# Designing a nanobody against a RimI-like acetylase

The target is the ribosomal protein S18 acetylase RimI-like enzyme from Granulicella, possibly a single domain of it.

Target sequence: MPFDEISLRRATVDDAPALSIVGAGTTLETFAGLVDGQSLLQHCEKNHSVAAYNNYLTTPDTQAWLAVMQPGNAPIGYILVTPPDLPLDDITPDDIELKRIYLFARFQGTGTGRLLMNKAVEIARESRKKRLLLGVNAENEQALSFYYRNGFTKAGVRKFQVGDTLCDDFILAHPL

Starting nanobody, numbered sequentially rather than by an antibody scheme: EVQLVESGGGLVQAGGSLRLSCVASGITIESRRMAWYRQPPGNERDWVATIFKDSTYYADSVKGRFTVSRDNAKNTLYLQMNSLEPEDTATYYCWDQRDEIWGQGTLVTVSS

The two are predicted to dock like this:
Amino acid sequence: MPFDEISLRRATVDDAPALSIVGAGTTLETFAGLVDGQSLLQHCEKNHSVAAYNNYLTTPDTQAWLAVMQPGNAPIGYILVTPPDLPLDDITPDDIELKRIYLFARFQGTGTGRLLMNKAVEIARESRKKRLLLGVNAENEQALSFYYRNGFTKAGVRKFQVGDTLCDDFILAHPL
Amino acid sequence: EVQLVESGGGLVQAGGSLRLSCVASGITIESRRMAWYRQPPGNERDWVATIFKDSTYYADSVKGRFTVSRDNAKNTLYLQMNSLEPEDTATYYCWDQRDEIWGQGTLVTVSS
């Protein structure tokens, strides 16, 4: 049998159901215990619906990529890259946003998170962008450590709505 | 609590015009990436237009006919639709990218 091989694949509109499942699953895994459970459920139903991902996949200058495990191409993580929409005073058309990057905990520490981050950087460079931006929960120490190791620095702060919960986030920037 | 409420839809003859409004509450739209989508009967939602800061973007099928704009004082997004065609018949939705909020939709019917 072929063994654990993880690869990245660009999502199409046909992948909206897969993104919905992996998006909701990774969100629950990441934020359980940090965000109220009802708020997490509301967020998943609304922001990780098939319709939500279908809309991203049909929006200009927006890409999603799946991390899949062989054999069988089971989705284990993903990225979502969009035009920027963060509350920074100095945002320009030369900026791009890593809106989401998630990976199930079982596959963390395998180098897959780095593969996903490298893909996001590649997309930004191929799009001739100057700065890659993201928001991250200020209490998510593991994610912050990962981003700092990958060349990000703090550029600002924001409030981020998860269901009925308003979270404090940092905005991080990576020069390209 | 964030809400987006569309209005201004209705029945119009081909070649006519309509202006749709999307009133936001719970957020300030001034600096946000806001968009219009439409869902023709029996079909998926299609992107129509986006506004971000001073930039506007349009689907090829509506370029030159539709204009997206906003009034920051009224916290309202607009879609001016001119030279309407029967193919523009759809439920029109506004969308806020930052918080991924959809409005409830407003129906536009273009008769021949």

Every structure and binding outcome here comes from computation, and none has been measured.

## CDR2 and its neighbors at the interface

The first variant swaps the binder's Ser55 to Tyr, and in the model this greatly enhances binding. Serine at this CDR2 position makes no steady contact, whereas tyrosine packs against Pro93 in a target loop. The binder's Phe52 also gains contact with the target's Thr92 and Pro93, although its Glu100 stops packing on target Asn47. Aromatic rings sit well against proline rings, so the gain probably comes from covering this loop more fully. The variant becomes the incumbent, the design against which new swaps are judged.

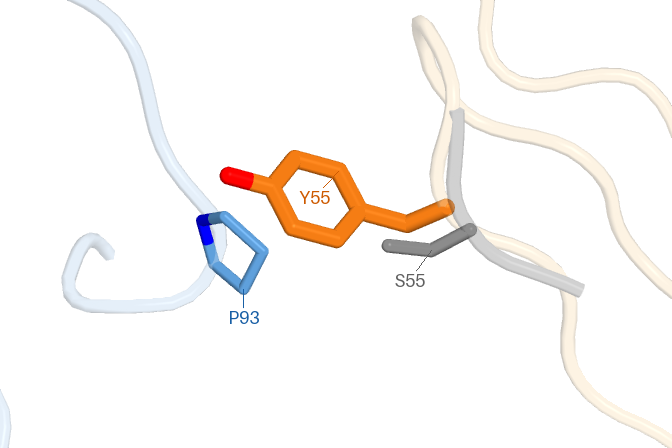
Ser55 to Tyr beside the target's Pro93, with the old side chain in gray, the new one in orange and target residues in blue. Here and below, any dashes link polar atoms that lie close in one sampled model; only those that persist from model to model count as bonds in the text.

With Phe52 to Trp and Gln97 to Phe, the binder likely ranks above the incumbent. Trp52 lays a larger ring on the target residues that phenylalanine already touches: Pro84, Ile91, Thr92 and Pro93. In CDR3, position 97 trades hydrogen bonds to the target's Thr82 and Pro83 backbone for packing on Thr59 and a backbone hydrogen bond to Lys99. Nearby, binder Asp99 and Glu100 gain contacts with target Asn47, while Glu100 loses a salt bridge to target Lys99. Either swap could help by burying more nonpolar surface, and both are carried forward.

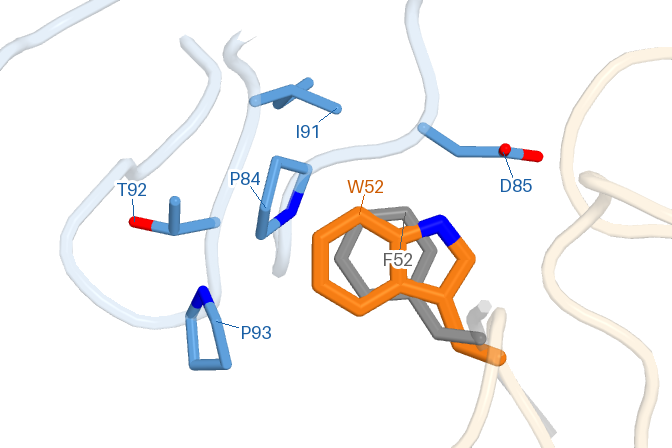
Phe52 to Trp among the target's Pro84, Asp85, Ile91, Thr92 and Pro93.

Predicted binding after Lys53 to Ser is much weaker. In the incumbent, this CDR2 lysine hydrogen-bonds to the backbone of the target's Ile91; with serine, the binder cannot be placed on the target with confidence. Serine can also donate a hydrogen bond, so lysine's reach or charge may be what matters. Lys53 stays.

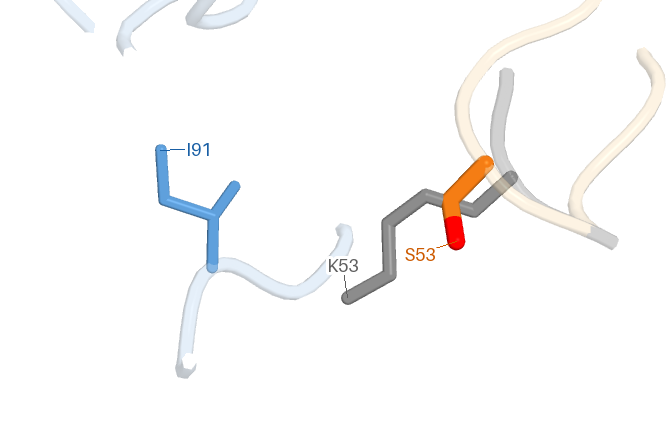
Lys53 to Ser beside the target's Ile91.

## CDR1 and CDR3 across the binding site

Once Ser31 to Gly and Ile101 to Gly are in the sequence, affinity is expected to be higher. Position 31 in CDR1 only grazes the target's Asp85, and position 101 in CDR3 only grazes its Lys46, both before and after the swaps. The contacts therefore do not explain the gain. Glycine allows backbone angles that other residues resist and might let a loop settle more easily, but that is conjecture. The incumbent now carries both glycines.

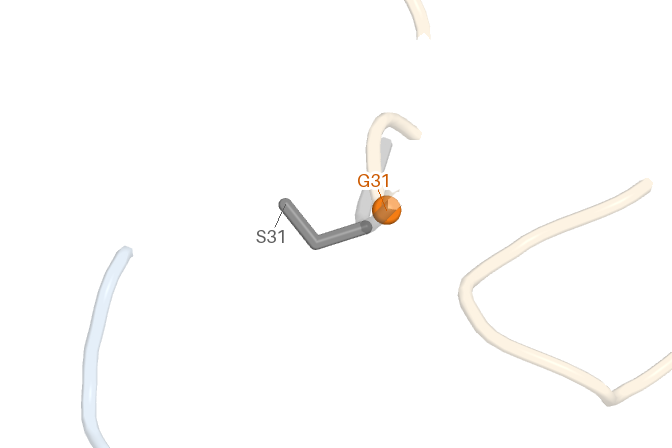
Ser31 to Gly, with no target residue near enough to draw.

The next variant combines Arg33 to Leu with Glu100 to Tyr, and it appears to impair binding severely. No reliable complex emerges, so only the old contacts can be read. Arg33 in CDR1 lies along the target's Pro83, Pro84 and Asp85, hydrogen-bonding to the Pro84 backbone and, through its own backbone, to Asp85. Glu100 in CDR3 packs against and hydrogen-bonds to the target's Asn47 and Tyr56, and forms a salt bridge with its Arg100. Leucine has no side-chain hydrogen-bond donor and tyrosine has no negative charge, so either could be responsible. Neither is kept.

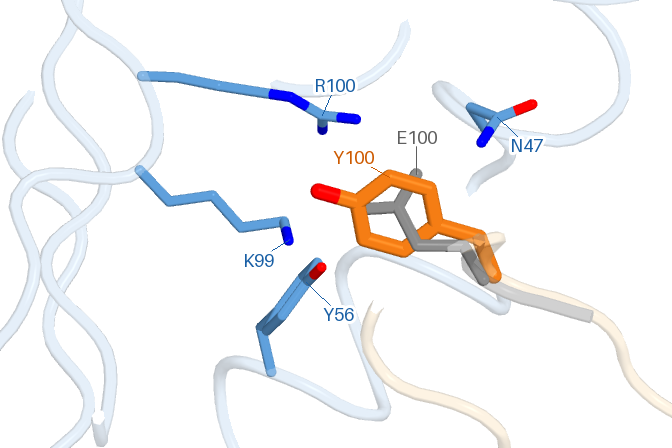
Glu100 to Tyr, with the variant laid onto the incumbent's pose, near the target's Asn47, Tyr56, Lys99 and Arg100.

## Ring side chains in CDR2 and CDR3

With Trp52 to Phe and Tyr55 to Ser, the binder is predicted to rank below the incumbent. These swaps restore the starting CDR2. Phe52 packs only on the target's Ile91, giving up Pro84, Thr92 and Pro93, and Ser55 loses hold of Pro93. The binder's Lys53 also loses its hydrogen bond to the Ile91 backbone, even though it is unchanged. This suggests that the CDR2 residues seat the loop together, with the rings helping to position the lysine. The incumbent keeps Trp52 and Tyr55.

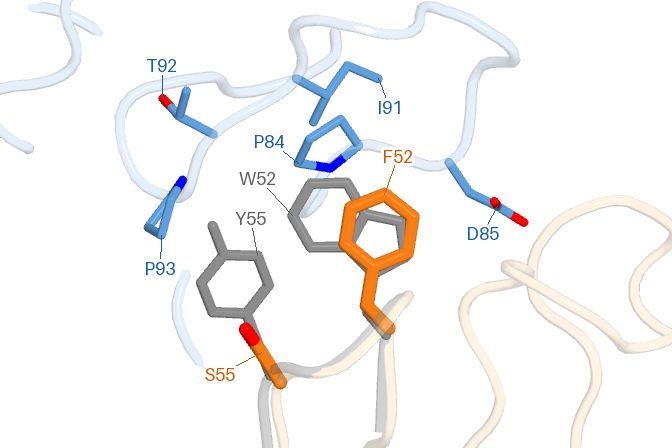
Trp52 to Phe and Tyr55 to Ser against the target's Pro84, Asp85, Ile91, Thr92 and Pro93.

Computed binding after Phe97 to His is far weaker. In the incumbent, Phe97 packs on the target's Tyr56 and Thr59 and makes a backbone hydrogen bond to its Lys99. The histidine variant has no dependable docked structure. Its smaller, more polar ring may fit this surface poorly, yet polarity alone cannot be the reason, because the earlier designs dock with glutamine here. Shape and the placement of polar atoms may both count. Phe97 remains.

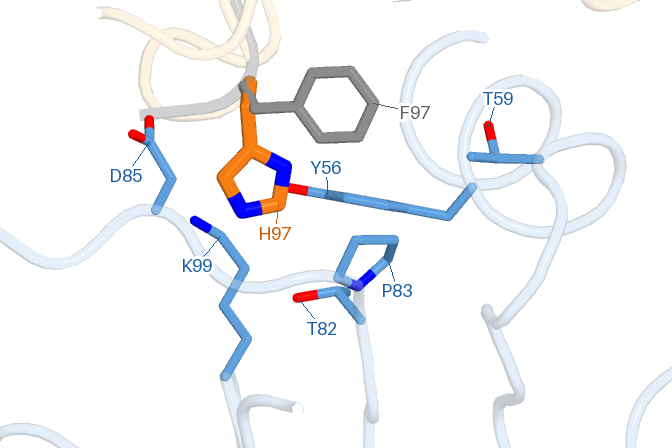
Phe97 to His, overlaid on the incumbent's pose, among the target's Tyr56, Thr59, Thr82, Pro83, Asp85 and Lys99.

## Around the target's Asp85 and Lys46

Once Arg33 to Asn and Asp99 to Asn are made, modeled affinity is much lower. Asn33 still hydrogen-bonds to the target's Pro84 backbone and packs on Asp85, but it loses the packing on Pro83 and Pro84 and the hydrogen bond to Asp85. In CDR3, Asn99 keeps its backbone hydrogen bonds to the target's Lys46 and Asn47 and adds a side-chain bond to Lys46. Elsewhere, binder Phe97 gains packing on target Asp85 but loses its bond to target Lys99, and binder Trp102 meets target Ala52. The lost contacts point toward the shorter, uncharged residue at 33, although its effect is not isolated. The incumbent stands.

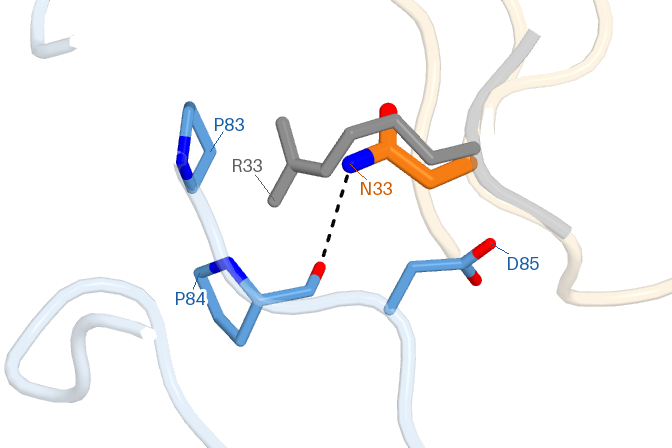
Arg33 to Asn beside the target's Pro83, Pro84 and Asp85.

Modeled on its own, Arg98 to Asp appears to impair binding sharply. This CDR3 arginine packs on the target's Asp85, hydrogen-bonds to its backbone and forms a salt bridge with its side chain. Aspartate loses all of this and sets one negative charge beside another, which probably explains the drop. A new salt bridge between binder Asp99 and target Lys46 does not make up the difference, and Arg98 is retained.

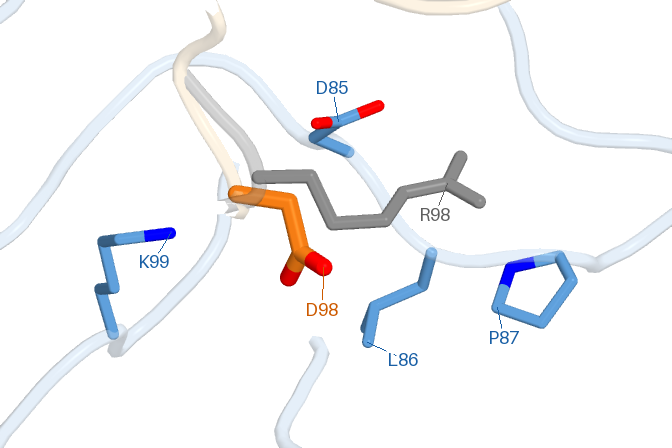
Arg98 to Asp near the target's Asp85, Leu86, Pro87 and Lys99.

With Arg33 to Tyr and Gly101 to Glu, the binder likely ranks far below the incumbent. Tyr33 packs on the target's Pro83 and Asp85 but loses Pro84 and the hydrogen bonds that arginine makes. Glu101 gains a salt bridge with target Lys46, and binder Trp102 picks up target Ala52. Asparagine at 33 keeps part of the hydrogen bonding and tyrosine part of the packing, so arginine may suit the site because it supplies both, along with a positive charge. Losing Gly101 could also contribute. Both swaps are dropped.

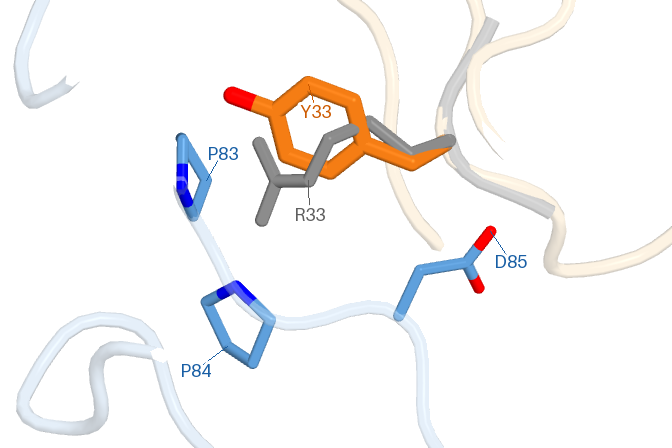
Arg33 to Tyr against the target's Pro83, Pro84 and Asp85.

## Around the target's Pro93

Predicted binding after Gly31 to Arg and Tyr55 to Leu is about the same. Arg31, like glycine, only brushes the target's Asp85, and no salt bridge forms despite their opposite charges. Leu55 takes over the packing on target Pro93. Unless the swaps offset each other, this suggests that a sizable nonpolar side chain can serve at 55 without being aromatic. The incumbent is unchanged.

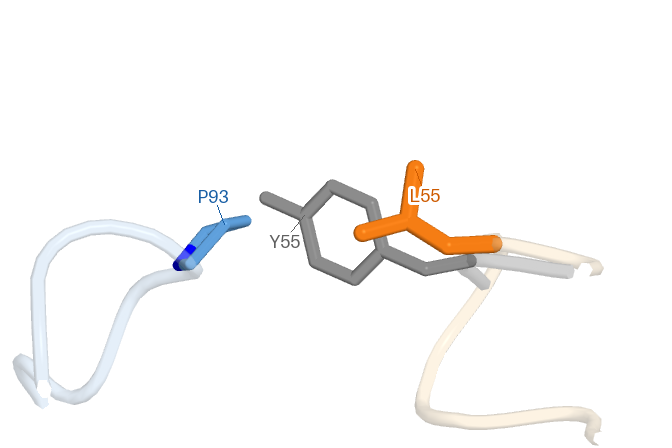
Tyr55 to Leu beside the target's Pro93.

Once Tyr55 to Leu is paired with Tyr57 to Ile, affinity is expected to be lower. This time Leu55 hardly reaches the target's Pro93. Position 57, also in CDR2, shifts from a glancing contact with Pro93 to an equally faint one with target Pro60, and binder Phe97 stops packing on target Tyr56. Since leucine is tolerated in the previous variant, the ring at 57 may help hold CDR2 in place while touching little itself. Both tyrosines stay.

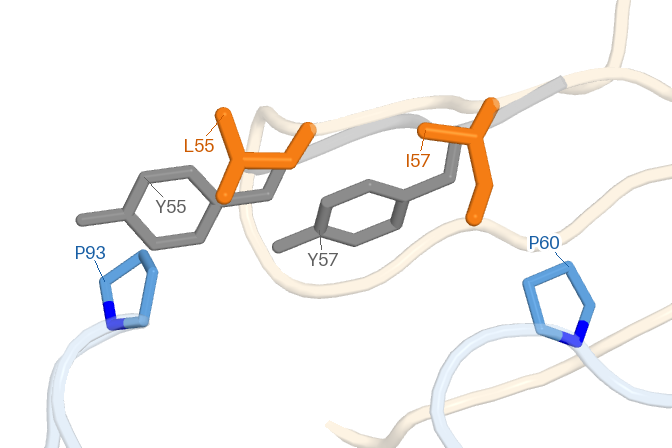
Tyr55 to Leu and Tyr57 to Ile, with the target's Pro60 and Pro93.

## CDR2 and the target's Asp85

The next model carries Tyr55 to Val and Arg98 to Lys, and binding appears to be badly impaired. The binder's placement is too uncertain to give new contacts. Valine may be too short to reach the target's Pro93. Lysine preserves the positive charge facing target Asp85 but lacks the flat guanidinium group that lets arginine pack and donate hydrogen bonds in several directions. The two effects cannot be separated, and neither swap is adopted.

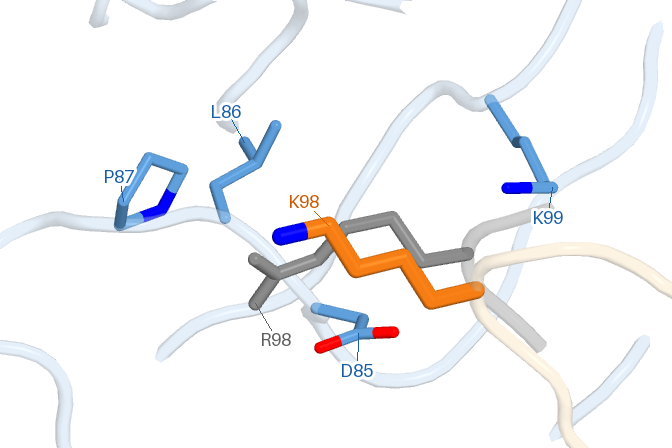
Arg98 to Lys near the target's Asp85, Leu86, Pro87 and Lys99.

With Tyr57 to Phe and Arg98 to Val, the binder is predicted to rank far below the incumbent. Phe57 packs on the target's Pro93 more closely than tyrosine does, and binder Asp96 no longer sits near the like charge of target Asp85. Both changes look favorable, but Val98 merely packs on Asp85, without the salt bridge or the hydrogen bond to its backbone. That loss is the likelier cause, and it suggests that avoiding repulsion at 98 is not enough. The incumbent holds.

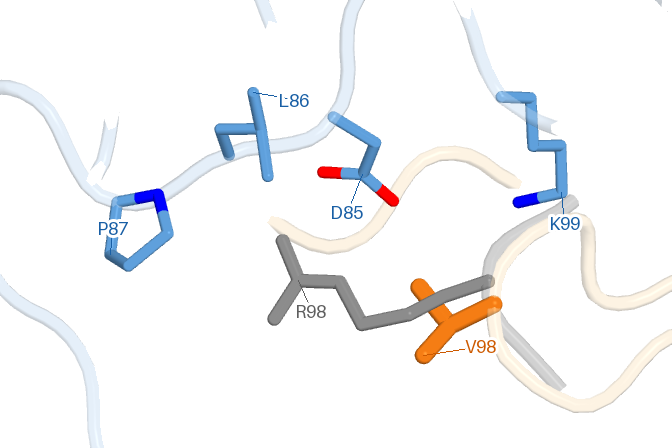
Arg98 to Val near the target's Asp85, Leu86, Pro87 and Lys99.

## CDR1 beside the target's Asp85

Computed binding after Gly31 to Tyr and Arg33 to Val is much weaker. No trustworthy arrangement of the complex is found. Gly31 has only a marginal contact with the target's Asp85 to lose, whereas valine can neither match Arg33's reach along target Pro83 to Asp85 nor replace its side-chain hydrogen bond. Position 33 is thus the stronger suspect, though a ring at 31 might also interfere. The variant is set aside.

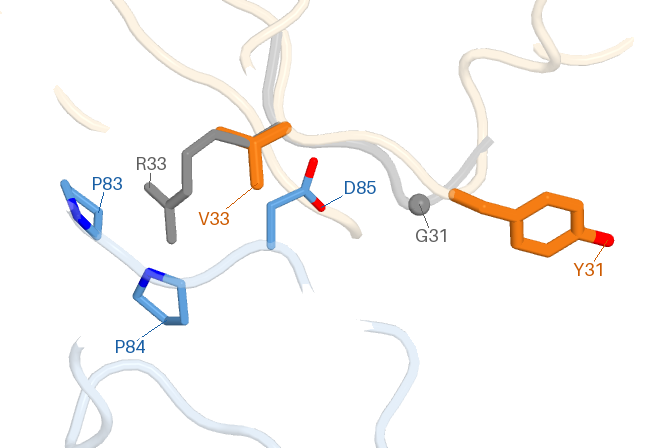
Arg33 to Val and Gly31 to Tyr, superimposed on the incumbent's pose, with the target's Pro83, Pro84 and Asp85.

Once Gly31 to Asp is in the sequence, predicted affinity is essentially unchanged. Aspartate, like glycine, only skims the target's Asp85. Some contacts shift in CDR3: Phe97 gains a backbone hydrogen bond to target Tyr56, Asp99 forms a salt bridge with target Lys46, and Asp96 is no longer close to target Asp85. These bring no net gain. With either charge tolerated, position 31 seems to lie outside the working interface, and Gly31 stays.

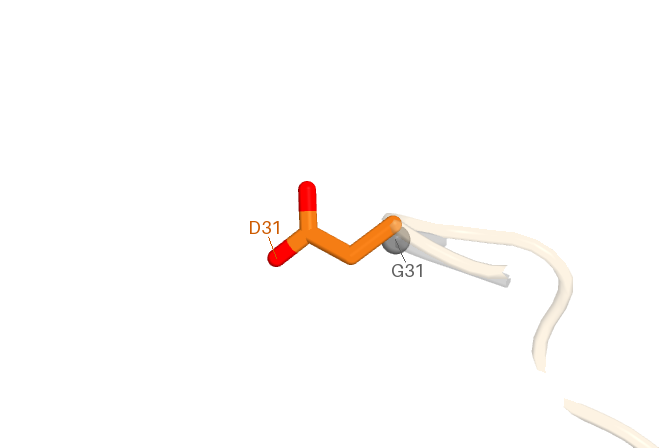
Gly31 to Asp, with no target residue close enough to be shown.

## The interface as a whole

The best design overall is the incumbent established by the fourth variant. It carries Ser31 to Gly, Phe52 to Trp, Ser55 to Tyr, Gln97 to Phe and Ile101 to Gly. It is predicted to bind far better than the starting nanobody, and its interface is modeled with confidence.

Final sequence: EVQLVESGGGLVQAGGSLRLSCVASGITIEGRRMAWYRQPPGNERDWVATIWKDYTYYADSVKGRFTVSRDNAKNTLYLQMNSLEPEDTATYYCWDFRDEGWGQGTLVTVSS

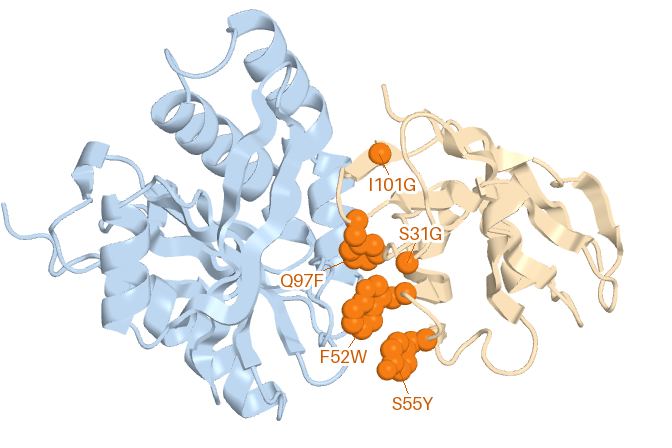
The whole final complex, with the target in pale blue, the binder in pale orange and the side chains that differ from the start as orange spheres.

The predictions favor arginine at binder positions 33 and 98, where long, positively charged side chains both pack and hydrogen-bond along the target loop from Pro83 to Asp85. Every variant that replaces either one fares far worse, though only Arg98 to Asp is tested alone. In CDR2, they favor broad nonpolar coverage of the target's Ile91 to Pro93 by Trp52 and Tyr55, with Lys53 reaching the Ile91 backbone. Leucine can serve at 55 in one variant that retains Tyr57.

In CDR3, the models favor Phe97 against the target's Tyr56 and Thr59. The acidic Glu100 links the target's Asn47, Tyr56 and Arg100, although its contribution is never isolated. The binder's Tyr37, Trp47 and Trp95, none of them varied, cover the target's Asn55, Tyr56, Thr59 and Pro60. Glycine suits the peripheral binder positions 31 and 101, and 31 also accepts a charge.

The predictions argue against a negative charge at binder position 98, serine at 53, histidine at 97 and stripping CDR2 of its large rings. They also argue against trading the arginines' hold on the target's Asp85 loop for extra contacts with its Lys46 or Pro93.